The target was a macro domain-containing protein, or possibly a single domain of one. Its binding site spanned helices, neighbouring strands and adjoining loops.

Target sequence: MIGIVEGNLLEATEQVIVQQVNCQGVMGSGLAKQIRAKHPEVYRMYQAQCHGKRPQDLLGSIHAVYLRDENSKPEDKYEYVVNIFGQLNYGRENVLYTNYEALRKGLAVLRDDASALGISIAIPYNLGCGLANGDWDNVVYPMIQDIFKDYGVTIYKYEG

The starting design was an 81-residue minibinder: MKVLKKFKNNPAFFSALKRILQRFGTPFNMGEKGLLKMLKRLAKRYGVTDVDEGDLRRLARKLMKAKSPEEVEEVLEEFDD

Computed backbone of the complex, before any changes:
């Protein structure tokens, strides 16, 4: 069952937190900027991944960054940040940047990997729906419900 | 010892490991400790009980030498003979 809780994703108690990223190597706004600030290694590894591949080869894939190396702080409950390459480009125009097929592919891979590892997943409310302009109510939330119907996730909604 | 032969006796474990390493980054992304923790999780999940932590650590160290997804696959395939 999908749970929605009020809370900050960056304080999640699950083992994985998730974000949608572009394929151009920029984490400049919204949740991505907050993750970059809190976990600079996530940004560095994400940039390295983008540098080594063409943007179209990244689209629809995921990249997990493990946070528990010798420099990581144990205070966070989550151990991974998973980047889902759910959009090719980024911008501030009122156009759809989210590629729903890519987001679905990434979520499905994440579900398979997480269930194989036996680890829990935290997803941000409005994943792919901020500046990327995805439709949460009619597309992304139903997509999450479908993919995770047999392996539950927690959706974090930050309301203040 | 015959560490990698033990792993090949569990084809579901091997298949999952190959797929997950490709998507969860390269071994250098995780370091040896992270990779070992992931291997332990997979071994537990797939019921791999005839492999001890030393065996898993040796596999992790061998995988740490891989610099690309192709090299990871080569490490895992060295034991087809």
């Amino acid at each position: 069952m999908i749970g929605i809780v009020e809370g900050n994703l960056l304080e999640a108690t699950e083992q994985v937190i998730v974000q949608q990223v572009n394929c151009q190597g920029v984490m400049g706004s919204g949740l991505a900027k907050q993750i970059r600030a809190k976990h600079p290694e996530v940004y560095r590894m994400y940039q390295a991944q983008c540098h080594g591949k063409r943007p179209q080869d990244l689209l629809g894939s995921i990249h997990a960054v493990y946070l528990r190396d010798e420099n990581s702080k144990p205070e966070d409950k989550y151990e991974y940040v998973v980047n889902i390459f759910g959009q090719l480009n980024y911008g501030r125009e009122n156009v759809l940047y989210t590629n729903y097929e890519a987001l679905r592919k990434g979520l499905a891979v994440l579900r398979d990997d997480a269930s194989a590892l036996g680890i829990s997943i935290a997803i941000p409310y409005n994943l792919g729906c901020g500046l990327a302009n995805g439709d949460w109510d009619n597309v992304v939330y139903p997509m999450i419900q479908d993919i995770f119907k047999d392996y539950g996730v927690t959706i974090y909604k930050y309301e203040g | 010892m015959k560490v990698l032969k033990k792993f090949k006796n569990n084809p579901a474990f091997f298949s999952a490991l190959k797929r997950i390493l490709q998507r969860f980054g390269t071994p250098f992304n995780m370091g040896e400790k992270g990779l070992l923790k992931m291997l332990k999780r997979l071994a537990k999940r797939y019921g791999v009980t005839d492999v001890d932590e030393g065996d898993l650590r040796r596999l992790a160290r061998k995988l740490m030498k891989a610099k690309s997804p192709e090299e990871v696959e080569e490490v895992l395939e060295e034991f087809d003979d």

Every complex described here was modelled, and every binding outcome was a prediction from those models, with nothing measured.

At the start, binder residues Ile20, Phe24 and Leu42 gathered around target Leu117, in a largely nonpolar patch that also included Ile62, Ala64, Tyr80 and Ala116. Binder Arg23, on helix 2, formed a salt bridge with target Asp113, while binder Lys37 and Arg41, on helix 3, paired with target Glu79. Each mutant was made from the best design so far, called the template, and compared with it.

Binding to the target was examined for the R41F mutant, and the prediction was a loss relative to the template. Binder Arg41 had paired with target Glu79 and rested against Ile119. With phenylalanine there, the binder could not be placed reliably. An aromatic ring cannot replace a salt bridge, which may explain the loss.

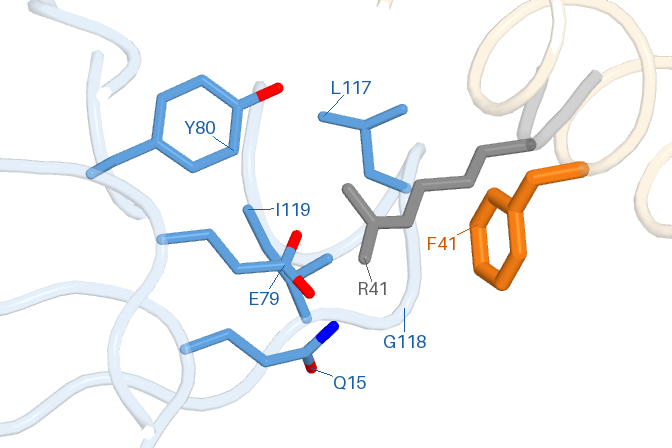
R41F is shown with the old side chain in gray, the new one in orange and target residues, including Glu79, Tyr80 and Ile119, in blue. Throughout, dashed lines are the polar contacts of just the one model drawn; the text goes by what most predictions agree on, which may be fewer bonds.

R45Q yielded a binder predicted to hold the target more tightly. On binder helix 3, Arg45 had hydrogen-bonded to the backbone of target Ser115 and touched Ala116. Glutamine kept both contacts and also lay against target Leu117 and Gly118, while binder Arg41 reached target Leu117 and binder Tyr46 met target Ala116. The shorter, neutral side chain seemed to fit the end of this target helix more closely. The mutant became the template.

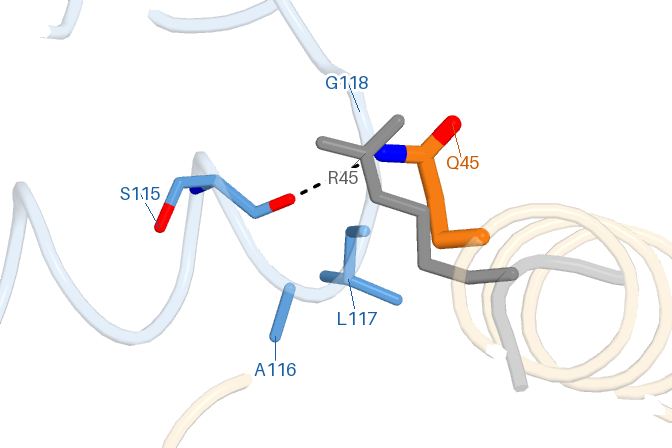
R45Q is shown beside target Ser115, Ala116, Leu117 and Gly118.

The expected effect of G31Q on affinity was detrimental. Gly31, in the binder's loop, had grazed target Arg68, and glutamine only brushed target Tyr66. New contacts joined binder Asn29 to target Gln49 and binder Lys37 to Tyr66. However, binder Met30 left Tyr66, and binder Arg23 and Gln45 lost hydrogen bonds to the target backbone at Ala64 and Ser115. The loop may have needed glycine's flexibility.

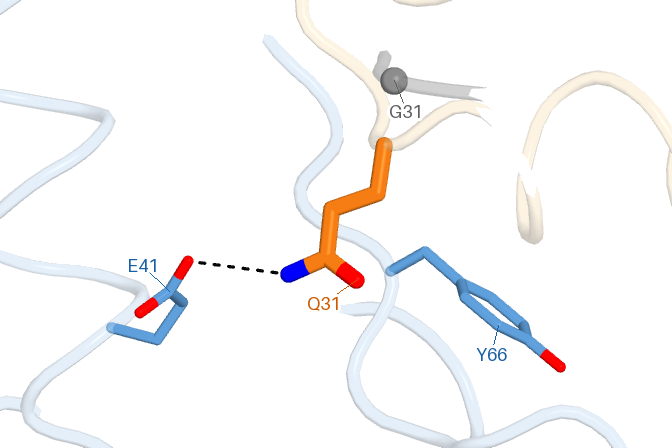
G31Q is shown near target Glu41 and Tyr66, with the old binder laid onto the new pose.

As a result of G34A and M38Q together, much predicted affinity was lost. On binder helix 3, Gly34 had made only glancing contact with target Tyr66, as had Met38 with target Tyr80 and Leu117. The mutant had no dependable binding pose. Such light contacts did not explain so large a loss, and neither substitution could be singled out.

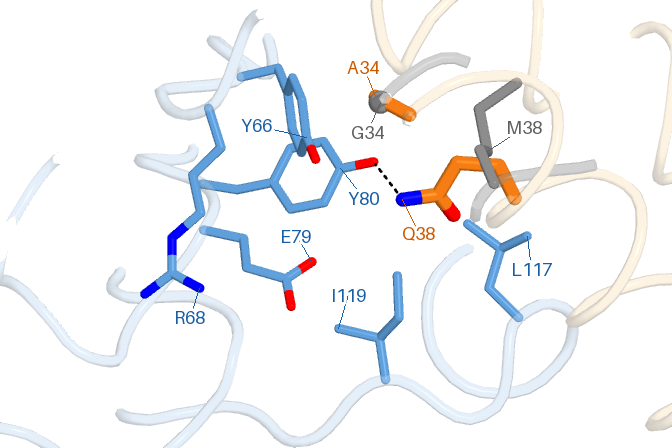
G34A and M38Q are shown with target residues including Tyr66, Tyr80 and Leu117.

Under G31D and R41H, the interface was predicted to become far weaker. The binder gave up both the loop glycine near target Arg68 and the arginine that had engaged target Glu79, Leu117 and Ile119, and no convincing complex emerged. This agreed with the earlier losses at each position, although the share due to each substitution was unknown.

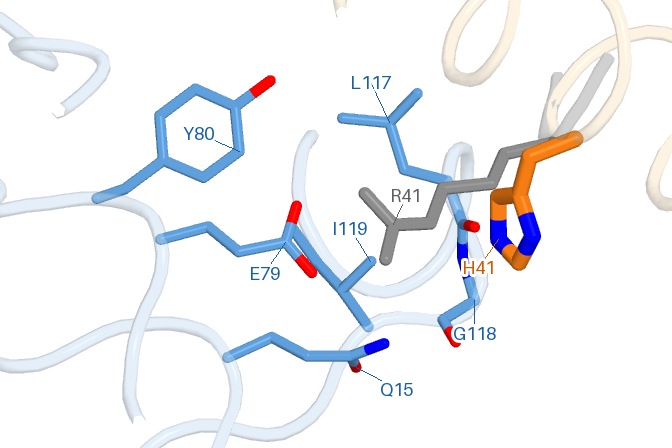
R41H is shown near target Glu79, Leu117 and Ile119, with the mutant laid onto the template's pose.

For the mutant carrying R23N and K33E, computed binding showed a gain over the template. Binder Asn23 kept arginine's contact with target Ile62 and its backbone hydrogen bond with Ala64, let go of Val109, and met Asp113 through a hydrogen bond. Binder Arg19 took over the salt bridge to Asp113. Elsewhere, binder Met30 reached target Tyr80, and binder Phe24 left target Val82.

Binder position 33 made no lasting target contact as either lysine or glutamate. The rearrangement around target Asp113 was therefore a plausible source of the gain, but neither substitution was tested alone. Both were carried forward.

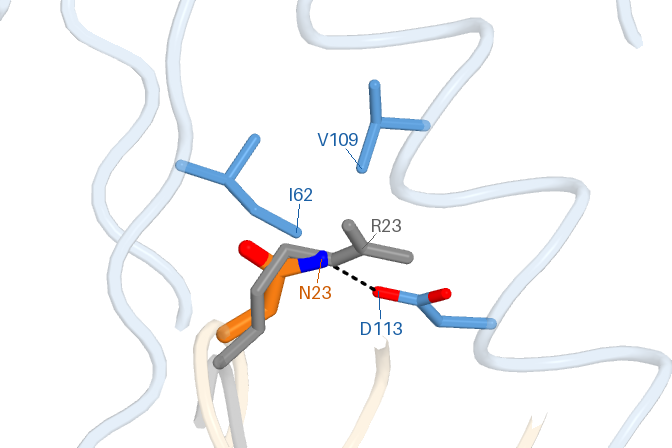
R23N is shown with target Ile62, Val109 and Asp113.

G25I and Q45W, applied to this template, yielded a far looser binder in the prediction. Binder Gly25 had formed a backbone-to-backbone hydrogen bond with target Ala64, and binder Gln45 had fitted against the target from Ser115 to Gly118. The mutant could not be positioned with confidence. Added bulk could have spoiled either close approach, or both.

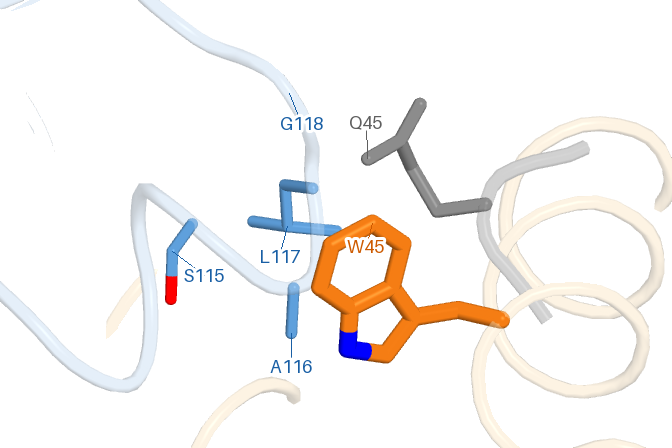
Q45W is shown beside target Ser115, Ala116, Leu117 and Gly118.

The modelled effect of G34N on affinity was unfavorable. Where binder Gly34 had scarcely reached target Tyr66, asparagine formed a hydrogen bond to it. Yet binder Lys37 and Arg41 both lost their salt bridges to target Glu79, and binder Met30 came away from target Tyr80. Making room for the new bond apparently cost more than it returned.

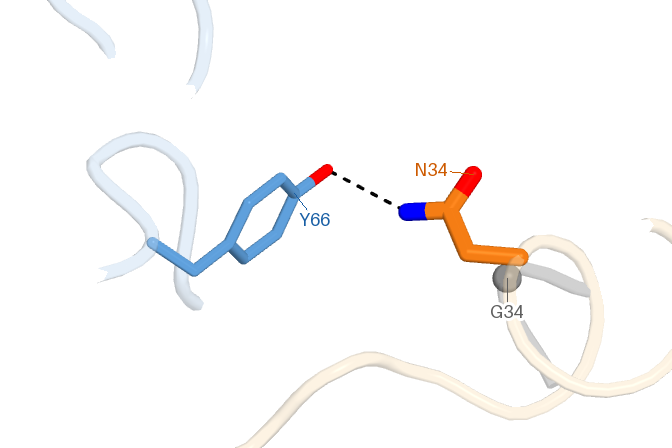
G34N is shown next to target Tyr66, with the old binder laid onto the new pose.

As a result of I20H, predicted affinity fell sharply. Ile20, on binder helix 2, had nestled against target Asp113 and Leu117, whereas the histidine mutant had no trustworthy pose. A flat, more polar ring was probably a poor replacement for a branched hydrocarbon against the target's leucine.

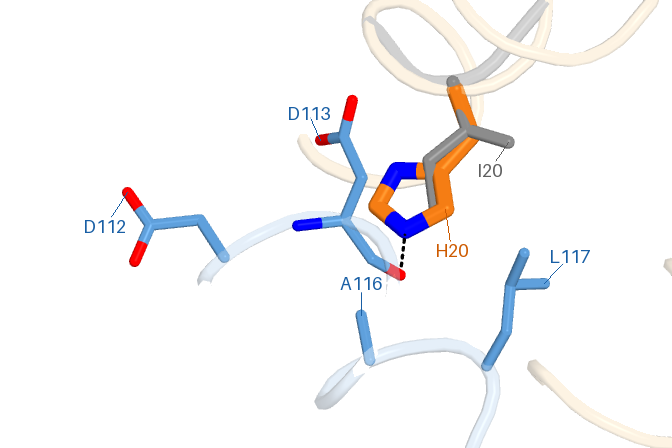
I20H is shown with target Asp112, Asp113, Ala116 and Leu117.

Under K37R, the interface was expected to become weaker. Arginine preserved the salt bridge that binder Lys37 had made with target Glu79, and binder Asn29 added a hydrogen bond to the backbone of target Tyr66. The contacts did not explain the loss, a reminder that keeping the charge does not guarantee keeping the result.

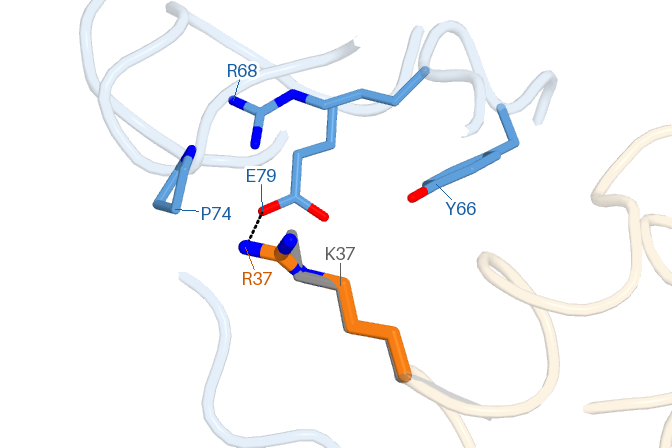
K37R is shown with target Tyr66, Arg68, Pro74 and Glu79.

Binding was examined for the L42M mutant, and the prediction was near parity with the template. Leu42, on binder helix 3, had leaned on target Ala116 and Leu117. Methionine kept only the Leu117 contact, while binder Phe24 regained target Val82. Another nonpolar side chain of similar size seemed acceptable here, but the template kept its leucine.

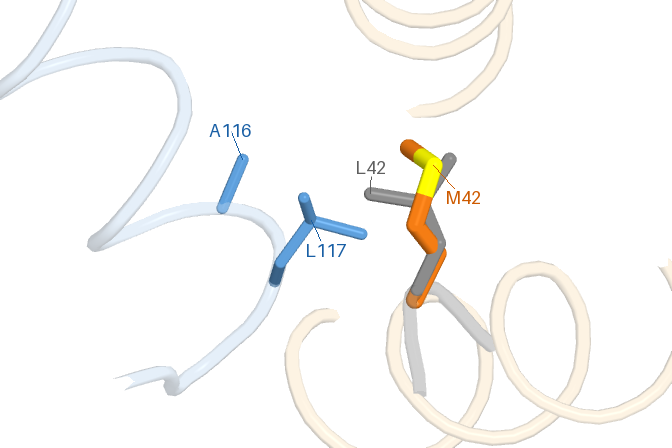
L42M is shown against target Ala116 and Leu117.

F24A combined with L42D yielded a binder predicted to be much looser. From the binder's loop, Phe24 had touched target Ala64, Tyr80, Asp113, Leu117 and Ile119, and binder Leu42 had covered target Ala116 and Leu117. No reliable complex was found for the mutant. Alanine removed the ring and aspartate brought charge to a nonpolar surface, so either could have done the damage.

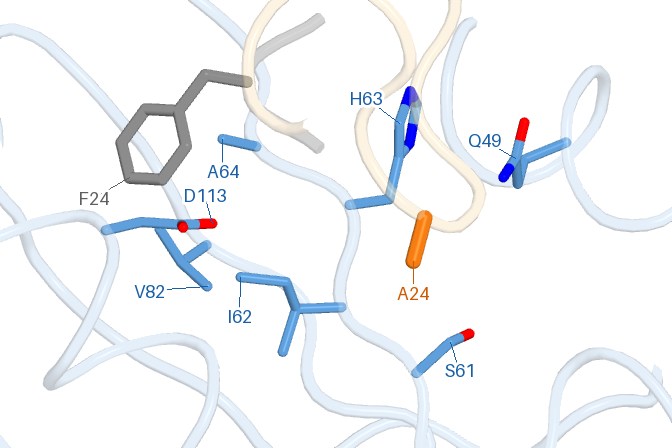
F24A is shown near target Ile62, Ala64, Val82 and Asp113, with the mutant laid onto the template's pose.

The computed effect of I20Q on affinity was detrimental. Like isoleucine, binder Gln20 lay against target Asp113 and Leu117, and it added a hydrogen bond to the Asp113 backbone. Binder Phe24 picked up target Ile62 and Val82, while binder Tyr46 lost target Ala116. Together with I20H, this suggested a preference for a nonpolar side chain, since a hydrogen bond may not repay the cost of stripping water from a polar group.

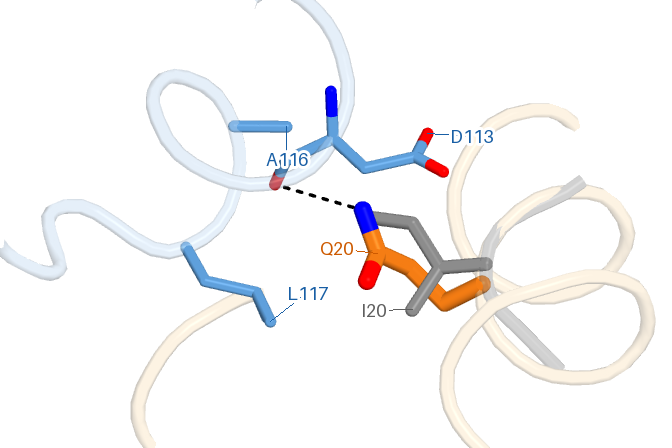
I20Q is shown with target Asp113, Ala116 and Leu117.

With R41A and L42D, a great deal of predicted affinity was lost. The substitutions removed the binder arginine that paired with target Glu79 and put an acid where leucine had met target Ala116 and Leu117. The binder's placement became uncertain. Both mutants containing L42D fared very badly, but each carried another substitution that could have been responsible.

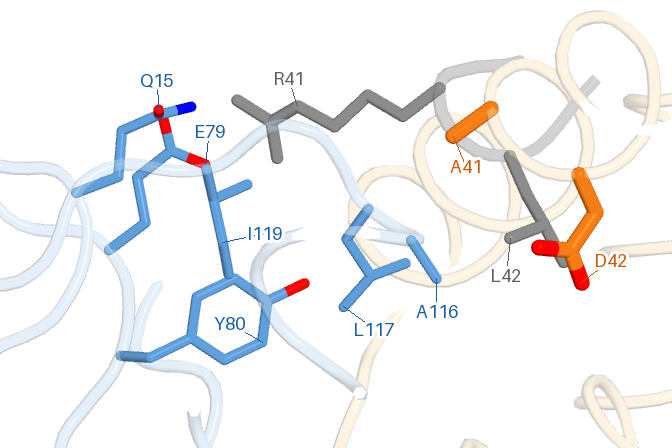
R41A and L42D are shown with target residues including Glu79, Ala116, Leu117 and Ile119.

Under Y46F, the modelled interface became neither appreciably stronger nor weaker. Either ring at this position on binder helix 3 rested on target Ala116, which suggested that the tyrosine hydroxyl contributed little. The template retained tyrosine.

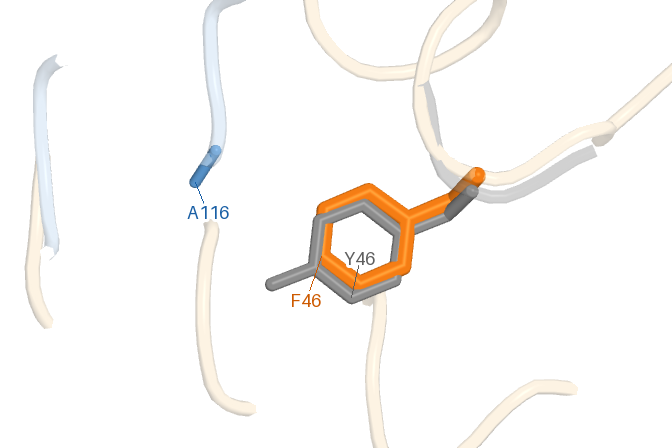
Y46F is shown beside target Ala116.

When binding was examined for N29Y, the prediction was a gain over the template. Asn29, in the binder's loop, had touched target Met45. Tyrosine kept that contact, extended to target Glu41 and Arg68, and hydrogen-bonded to Arg68 through its own backbone. Binder Thr26 also settled against target Met45 and formed a hydrogen bond with target His63. The broad ring probably helped seat the loop, and the substitution was carried forward.

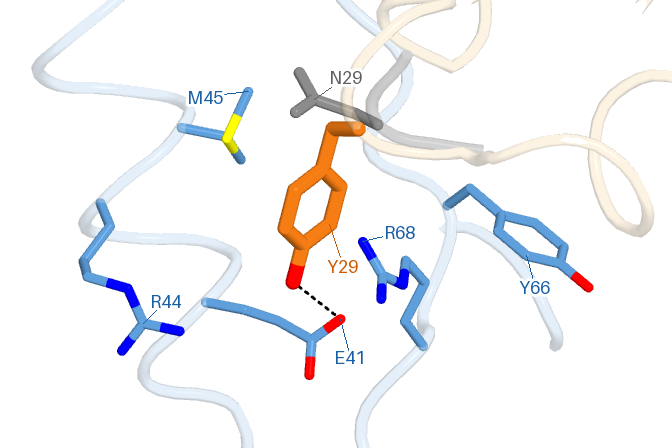
N29Y is shown with target Glu41, Arg44, Met45, Tyr66 and Arg68.

M38I yielded a binder expected to hold the target far more loosely. Binder Met38 had only skimmed target Tyr80 and Leu117, and isoleucine made firmer contact with Leu117. However, binder Gly25 lost its backbone hydrogen bond with target Ala64, and binder Thr26 lost target Met45 and His63. Methionine, being flexible, unbranched and nonpolar, may have supported the loop's position, which would also fit the loss seen in the mutant containing M38Q.

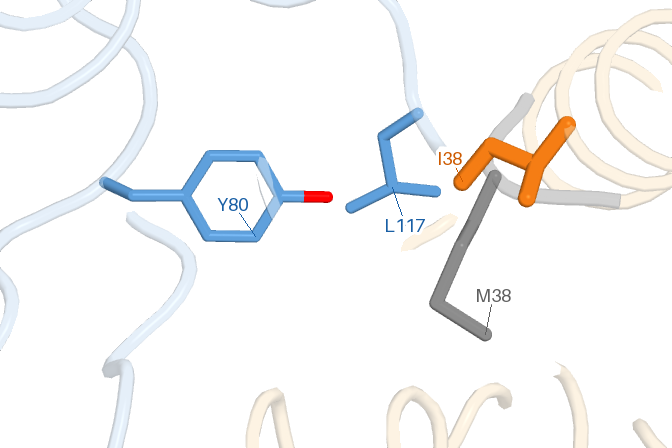
M38I is shown with target Tyr80 and Leu117.

The best design overall carried R23N, N29Y, K33E and R45Q. It was predicted to bind far better than the starting design, and its interface was modelled with confidence.

Final sequence: MKVLKKFKNNPAFFSALKRILQNFGTPFYMGEEGLLKMLKRLAKQYGVTDVDEGDLRRLARKLMKAKSPEEVEEVLEEFDD

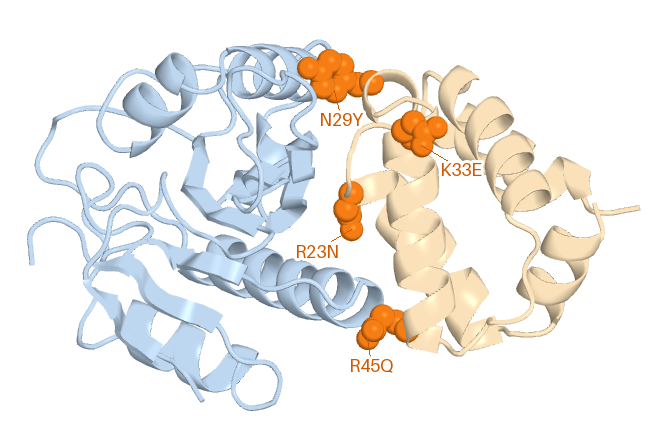
The whole final complex is shown with the target in pale blue, the binder in pale orange and the side chains that differ from the start as orange spheres.

The predictions favored a binder that covered the patch around target Leu117 with nonpolar side chains: isoleucine at binder position 20, phenylalanine at 24, and leucine or methionine at 42. At the rim, near target Ala116, they preferred glutamine to arginine at binder position 45 and accepted tyrosine or phenylalanine at 46. They also favored partners for the target's acids, with binder Arg19 and Asn23 at Asp113 and binder Lys37 and Arg41 at Glu79, although Asn23 was only assessed alongside binder Glu33. In the favored arrangement, the backbone of binder Asn23 and Gly25 bonded to the target strand at Ala64, and binder Thr26 and Tyr29 extended the interface over target Met45.

The predictions argued against polar replacements for binder Ile20, larger residues at Gly31 and Gly34, isoleucine at 38, arginine at 37 and the removal of Arg41. Bulk at binder positions 25 and 45, alanine at 24 and an acid at 42 were also disfavored, though only in paired substitutions. Above all, they discouraged gaining a local contact at the expense of the salt bridges to target Glu79 or the backbone pairing with target Ala64.